The target is the transcription modulator YdgT from Pantoea.

Target sequence: MTALDYLMKFRKVNNPESLEKLYDHLHYSLDDNKELINMYRAADHRRAELASGGKLYDLGRVPKTVWHYVL

Starting antibody Fv, numbered sequentially along each chain: VH: EVQLVESGGGLVRPGRSLRLSCTVSGFTFSDAFMSWVRQAPGKGLEWISFILNKAYNYTKEYAASVKGRFTISRDDSKNIAYLQMNSLKTEDTAVYYCTRNKESEEYYGWTRVFGVWGQGTTVTVSS VL: DIQMTQSPSSLSASVGDRVTITCRTSQDILKFLAWYQQKPGKAPKLLIFDANTLETGVPSRFSGSGSGTVFTLTISSLQPEDFAAYYCQQAFDFPITFGQGTRLEIK

Every structure and binding effect here comes from prediction, so each is a presumably reasonable guess rather than a measurement.

## Heavy-chain Y56A + light-chain A91V

When this pair is modeled, the complex is strongly destabilized. Heavy-chain Y56, in CDR-H2, packs on target Y40 and D44 and hydrogen bonds to D44, while light-chain A91, in CDR-L3, only grazes target R41. The mutant has no reliable pose to inspect. Losing the aromatic ring is a plausible cause, but the branched valine could also be responsible. The starting design remains the parent sequence.

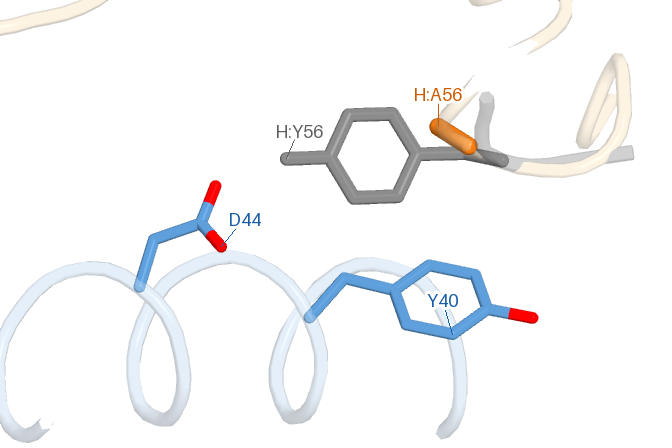
Heavy-chain Y56A laid onto the earlier pose beside target Y40 and D44, with the old side chain gray, the new one orange and target residues blue. Dashes in these pictures mark polar contacts in a single prediction; the description keeps to bonds found in a majority of the models.

## Heavy-chain N57H + light-chain K31Y

After these mutations, the predicted affinity is higher. Heavy-chain N57 hardly reaches target H27 and Y40, whereas histidine packs on both. In CDR-L1, light-chain K31 puts a positive charge near target R61; tyrosine removes it, packs on that arginine and hydrogen bonds to the backbone of target L59. Either change could outweigh the hydrogen bond lost between heavy-chain W110 and target D44. Both enter the parent sequence.

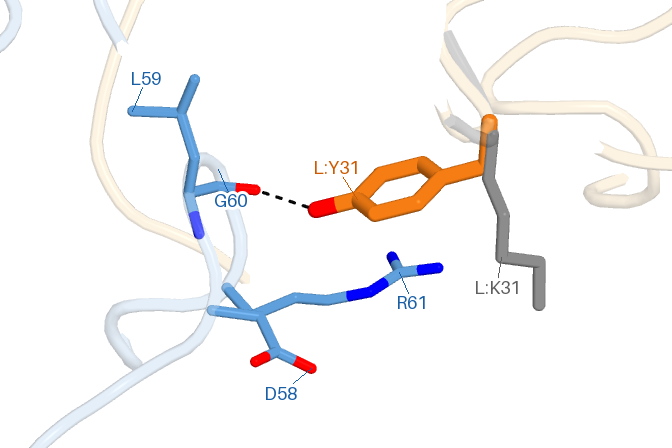
Light-chain K31Y beside target D58, L59, G60 and R61.

## Light-chain A91G

The binder with A91G is a predicted hit comparable to the parent sequence. Alanine and glycine both just brush target R41, so the methyl group seems to contribute little. Heavy-chain F50 also comes off target I37 without apparent cost. We keep alanine.

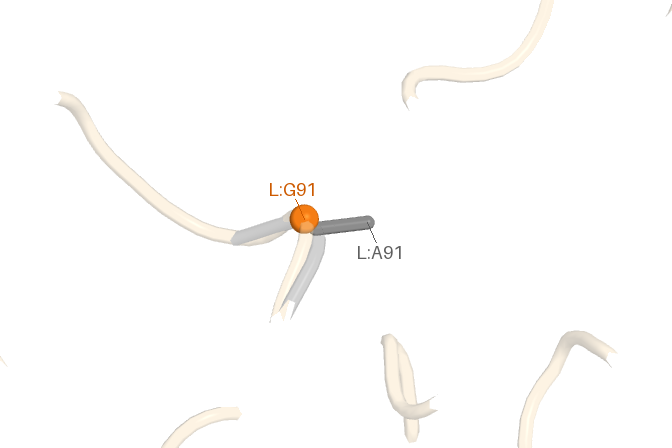
Light-chain A91G, with no target residue near enough to draw.

## Light-chain F32Y

Modeling F32Y leaves the complex about as stable as before. This CDR-L1 residue trades packing on target R41, L59 and G60 for a hydrogen bond to the L59 backbone. CDR-H3 contacts shift too: heavy-chain E106 gains a salt bridge to target R41 but loses its backbone bond to target K64, and heavy-chain Y107 leaves target R61 and V62. Gains and losses appear to cancel, and phenylalanine stays.

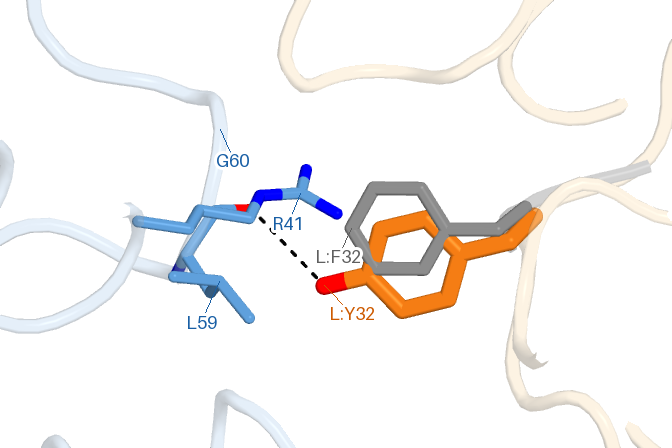
Light-chain F32Y with target R41, L59 and G60.

## Light-chain F94G

After F94G, the computed affinity rises. The phenylalanine in CDR-L3 packs on target K34 and I37, while glycine scarcely touches K34, so the local contacts do not explain the gain.

Elsewhere, heavy-chain E61 is no longer near the like charge of target D32 and packs on target I37, which heavy-chain F50 and L52 release. Heavy-chain Y107 picks up target P63, and heavy-chain W110 regains its hydrogen bond to target D44. Perhaps removing the ring lets the helix carrying I37 settle more comfortably. G94 joins the parent sequence.

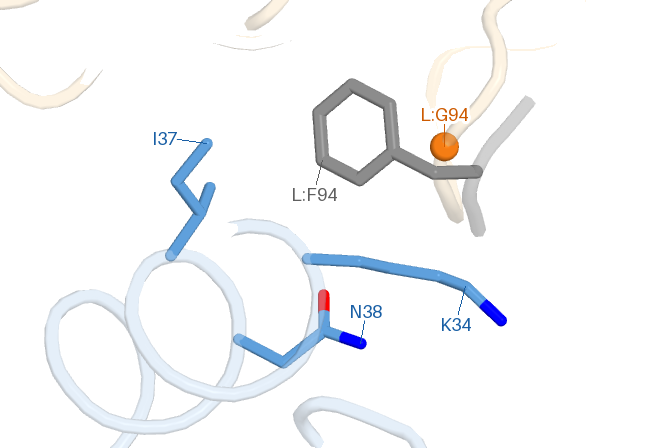
Light-chain F94G with target K34, I37 and N38.

## Heavy-chain Y56W + R112L

This mutant is a stronger predicted hit than the parent sequence. Tryptophan keeps the packing on target Y40 and D44 without tyrosine's hydrogen bond to D44, suggesting that a broad ring matters more here than a hydroxyl. In CDR-H3, R112 only skims target I37, N38 and R41; leucine still skims R41 but removes a positive charge beside it.

Heavy-chain H57 gains a hydrogen bond to target Y23 and heavy-chain F50 returns to target I37, while heavy-chain W110 loses its bond to D44 and light-chain F32 comes off R41. We cannot divide the credit between the mutations, and both are carried forward.

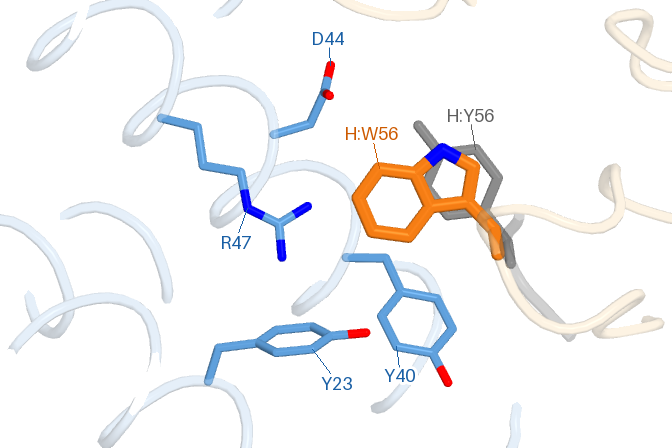
Heavy-chain Y56W with target Y23, Y40, D44 and R47.

## Heavy-chain Y108V

With Y108V modeled, the stability of the complex is essentially unaffected. This CDR-H3 tyrosine packs on target A48, P63 and K64 and hydrogen bonds to the K64 backbone. Valine gives up that bond and P63, but still packs on A48 and K64 and reaches target W67. Both make the same main-chain hydrogen bond with target V62, which may be why the ring is dispensable. The parent sequence is unchanged.

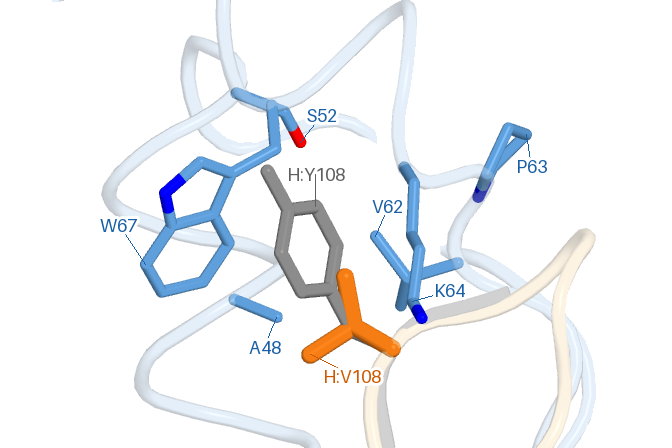
Heavy-chain Y108V among target A48, V62, P63, K64 and W67.

## Heavy-chain H57L + light-chain F32E

After this pair, the expected affinity is lower. Leucine cannot make histidine's hydrogen bond to target Y23 and has only glancing contact with target H27 and Y40. Light-chain E32 exchanges packing on target L59 for a salt bridge to target R41, while light-chain D50, in CDR-L2, loses its salt bridge to target R61. The new ion pair apparently does not repay these losses, though either mutation could be the main cause. Neither is kept.

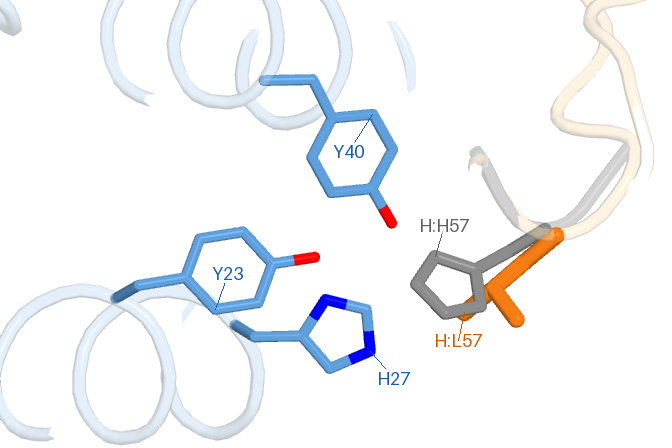
Heavy-chain H57L with target Y23, H27 and Y40.

## Heavy-chain F50Y + light-chain D93E

The binder with these mutations is predicted to be on a par with the parent sequence. Heavy-chain position 50, in CDR-H2, packs on target I37 with either ring. In CDR-L3, glutamate preserves aspartate's salt bridge to target K34 and hydrogen bond to target N38, adding some packing on K34. The chemistry is largely conserved, which fits the outcome. We retain F50 and D93.

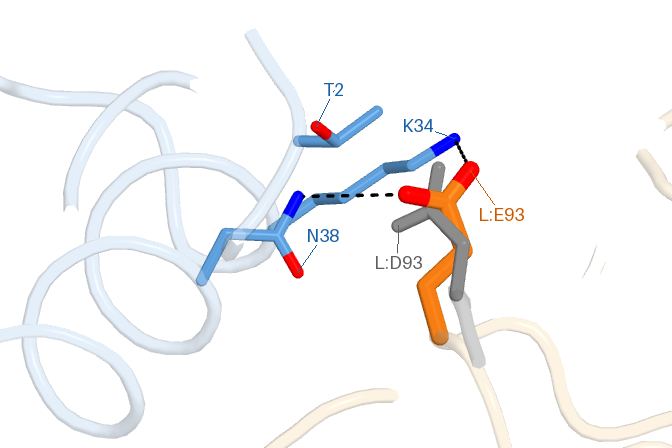
Light-chain D93E with target T2, K34 and N38.

## Heavy-chain F50W + light-chain Y31H

When these two are modeled, the complex is neither clearly stabilized nor destabilized. Heavy-chain W50 packs on target I37 just as phenylalanine does. Light-chain H31 still lies against target R61 but lacks tyrosine's hydrogen bond to the target L59 backbone, and light-chain D50 loses its salt bridge to R61. A ring against the arginine may be enough at position 31. The parent sequence stands.

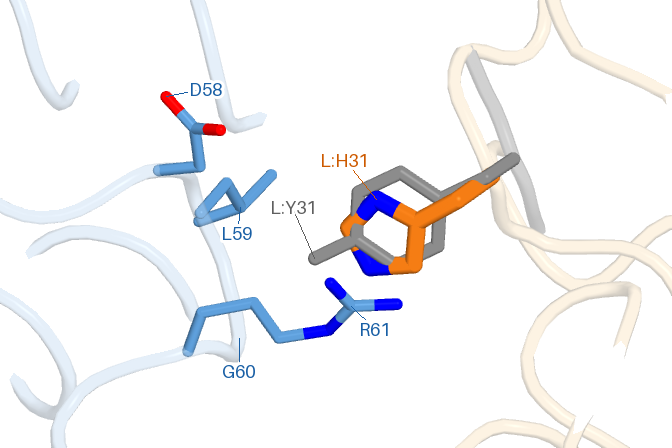
Light-chain Y31H beside target D58, L59, G60 and R61.

## Heavy-chain T59H

After T59H, the predicted affinity is much lower. This CDR-H2 threonine packs on target N33 and I37. Histidine keeps both, adds target L36 and Y40, and hydrogen bonds to N33, yet the neighboring framework residue, heavy-chain K60, loses its backbone hydrogen bond to N33. The contacts alone hardly explain so large a drop. My reading is that the ring is too bulky and disturbs the fit against the helix. Threonine stays.

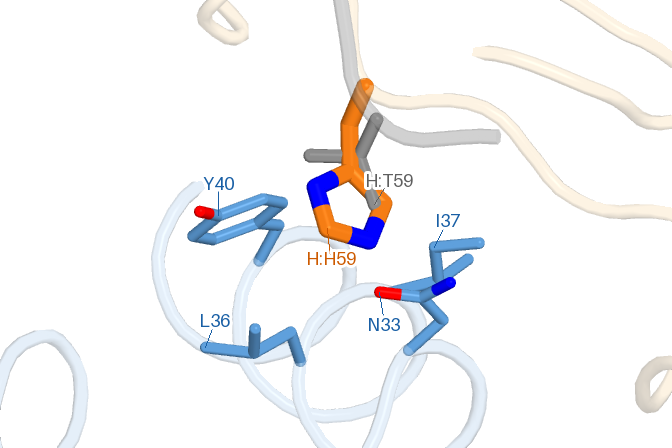
Heavy-chain T59H with target N33, L36, I37 and Y40.

## Heavy-chain W110F

As a predicted hit, the W110F binder roughly matches the parent sequence. Both rings pack from CDR-H3 onto target I37, Y40 and R41, so a smaller nonpolar aromatic seems sufficient for this helical face. With no clear gain, we keep tryptophan.

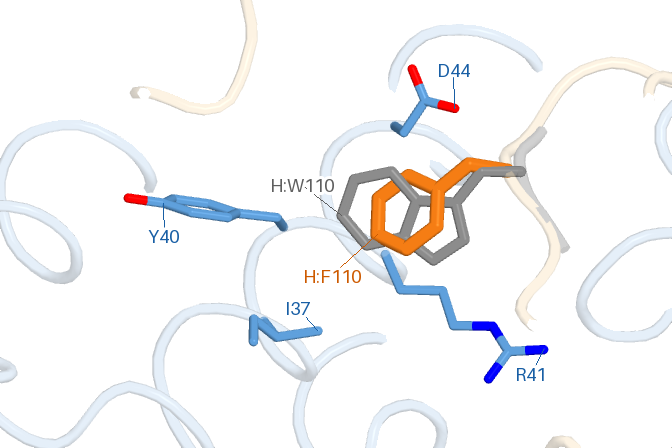
Heavy-chain W110F with target I37, Y40, R41 and D44.

## Heavy-chain L52I + W110Y

Modeling this pair destabilizes the complex severely. In CDR-H2, L52 lightly touches target I37 and Y40, and isoleucine packs on I37. Y110, however, makes no consistent contact, giving up tryptophan's packing on target I37, Y40 and R41. Heavy-chain W56 shifts its packing from target D44 to R41 while hydrogen bonding to D44. Heavy-chain H57 loses its bond to target Y23, and light-chain A91 its backbone bond to R41.

Since phenylalanine is tolerated at 110, the smaller ring alone is an unlikely cause. The hydroxyl may fit poorly, or the branched isoleucine may displace the ring. Both mutations are dropped.

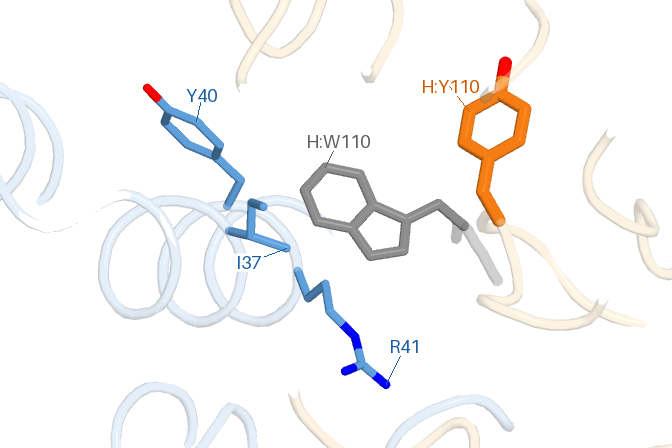
Heavy-chain W110Y with target I37, Y40 and R41.

## Heavy-chain E106Q + light-chain A91Q

After these mutations, the computed affinity is about the same. Heavy-chain position 106 bonds to target K64 from backbone to backbone, which glutamine does equally well. Light-chain Q91 keeps alanine's backbone hydrogen bond to target R41 and adds one from its side chain. That gain may be offset by losses elsewhere, including the salt bridge from light-chain D50 to target R61. The parent sequence is retained.

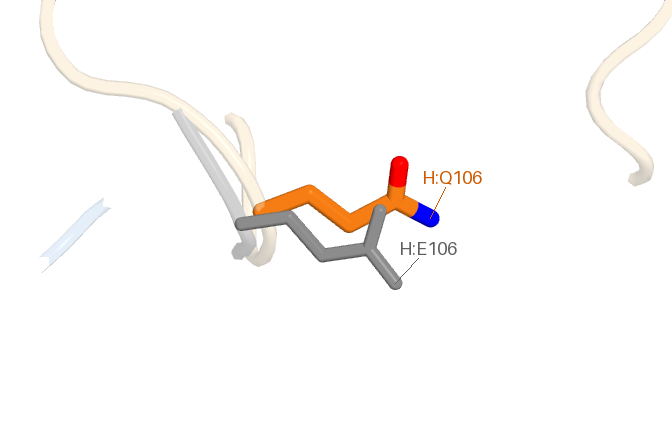
Heavy-chain E106Q, with no target residue close enough to show.

## Light-chain Y31E + D93W

This binder is a weaker predicted hit than the parent sequence. Glutamate might seem a natural partner for target R61, but it forms no salt bridge and loses tyrosine's packing on R61 and hydrogen bond to the target L59 backbone. Tryptophan packs on target T2 at the expense of aspartate's salt bridge to target K34 and hydrogen bond to target N38. Either loss could account for the decline, and neither mutation is kept.

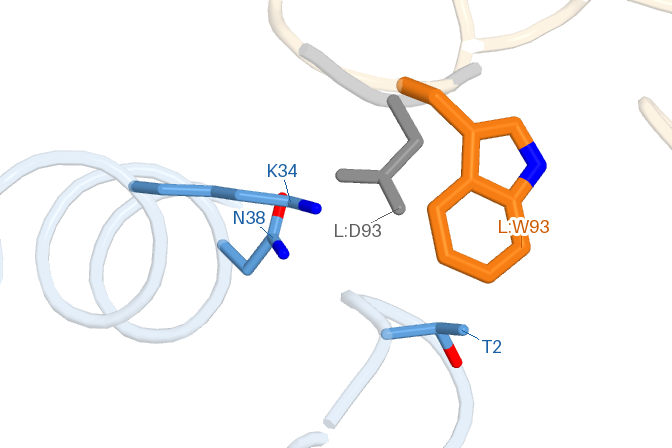
Light-chain D93W with target T2, K34 and N38.

## The resulting design and what YdgT favors

The best design carries heavy-chain Y56W + N57H + R112L and light-chain K31Y + F94G. It has a confidently modeled interface and is predicted to bind far better than the starting design.

Final sequence: VH: EVQLVESGGGLVRPGRSLRLSCTVSGFTFSDAFMSWVRQAPGKGLEWISFILNKAWHYTKEYAASVKGRFTISRDDSKNIAYLQMNSLKTEDTAVYYCTRNKESEEYYGWTLVFGVWGQGTTVTVSS VL: DIQMTQSPSSLSASVGDRVTITCRTSQDILYFLAWYQQKPGKAPKLLIFDANTLETGVPSRFSGSGSGTVFTLTISSLQPEDFAAYYCQQAFDGPITFGQGTRLEIK

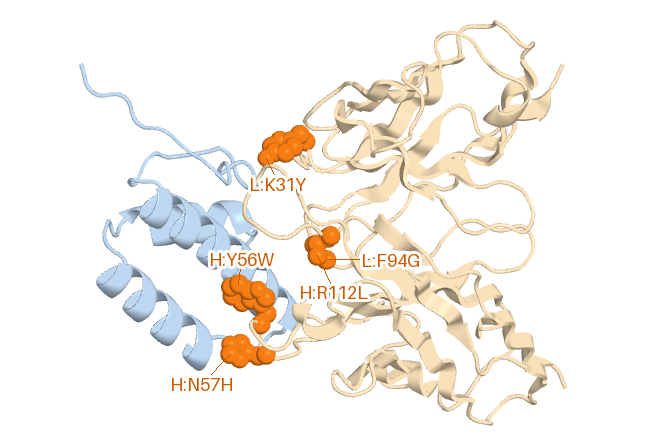
The whole final complex, with the target pale blue, the binder pale orange and side chains that differ from the start as orange spheres.

The predictions favor aromatic packing along the target helix bearing I37, Y40, R41 and D44. That means tryptophan at heavy-chain 56, tryptophan or phenylalanine at heavy-chain 110, and any of the aromatics tried at heavy-chain 50. Histidine at heavy-chain 57 extends this patch to target Y23 and H27. Near target N33 and K34, small residues are preferred: threonine at heavy-chain 59 and glycine at light-chain 94. An acid at light-chain 93 suits target K34 and N38.

The target loop from L59 to K64 appears to want rings at light-chain 31 and 32, together with backbone hydrogen bonds from CDR-H3, where heavy-chain 106 and 108 tolerate other side chains. Neutral residues at light-chain 31 and heavy-chain 112 accompany predicted gains near target R61 and R41.

The clearest thing to avoid is histidine, and probably other bulk, at heavy-chain 59. The predictions also disfavor heavy-chain L52I + W110Y, along with the pairs that strip the ring from heavy-chain 56 or 57 or put glutamate at light-chain 31 or 32, although none of those mutations is tested alone.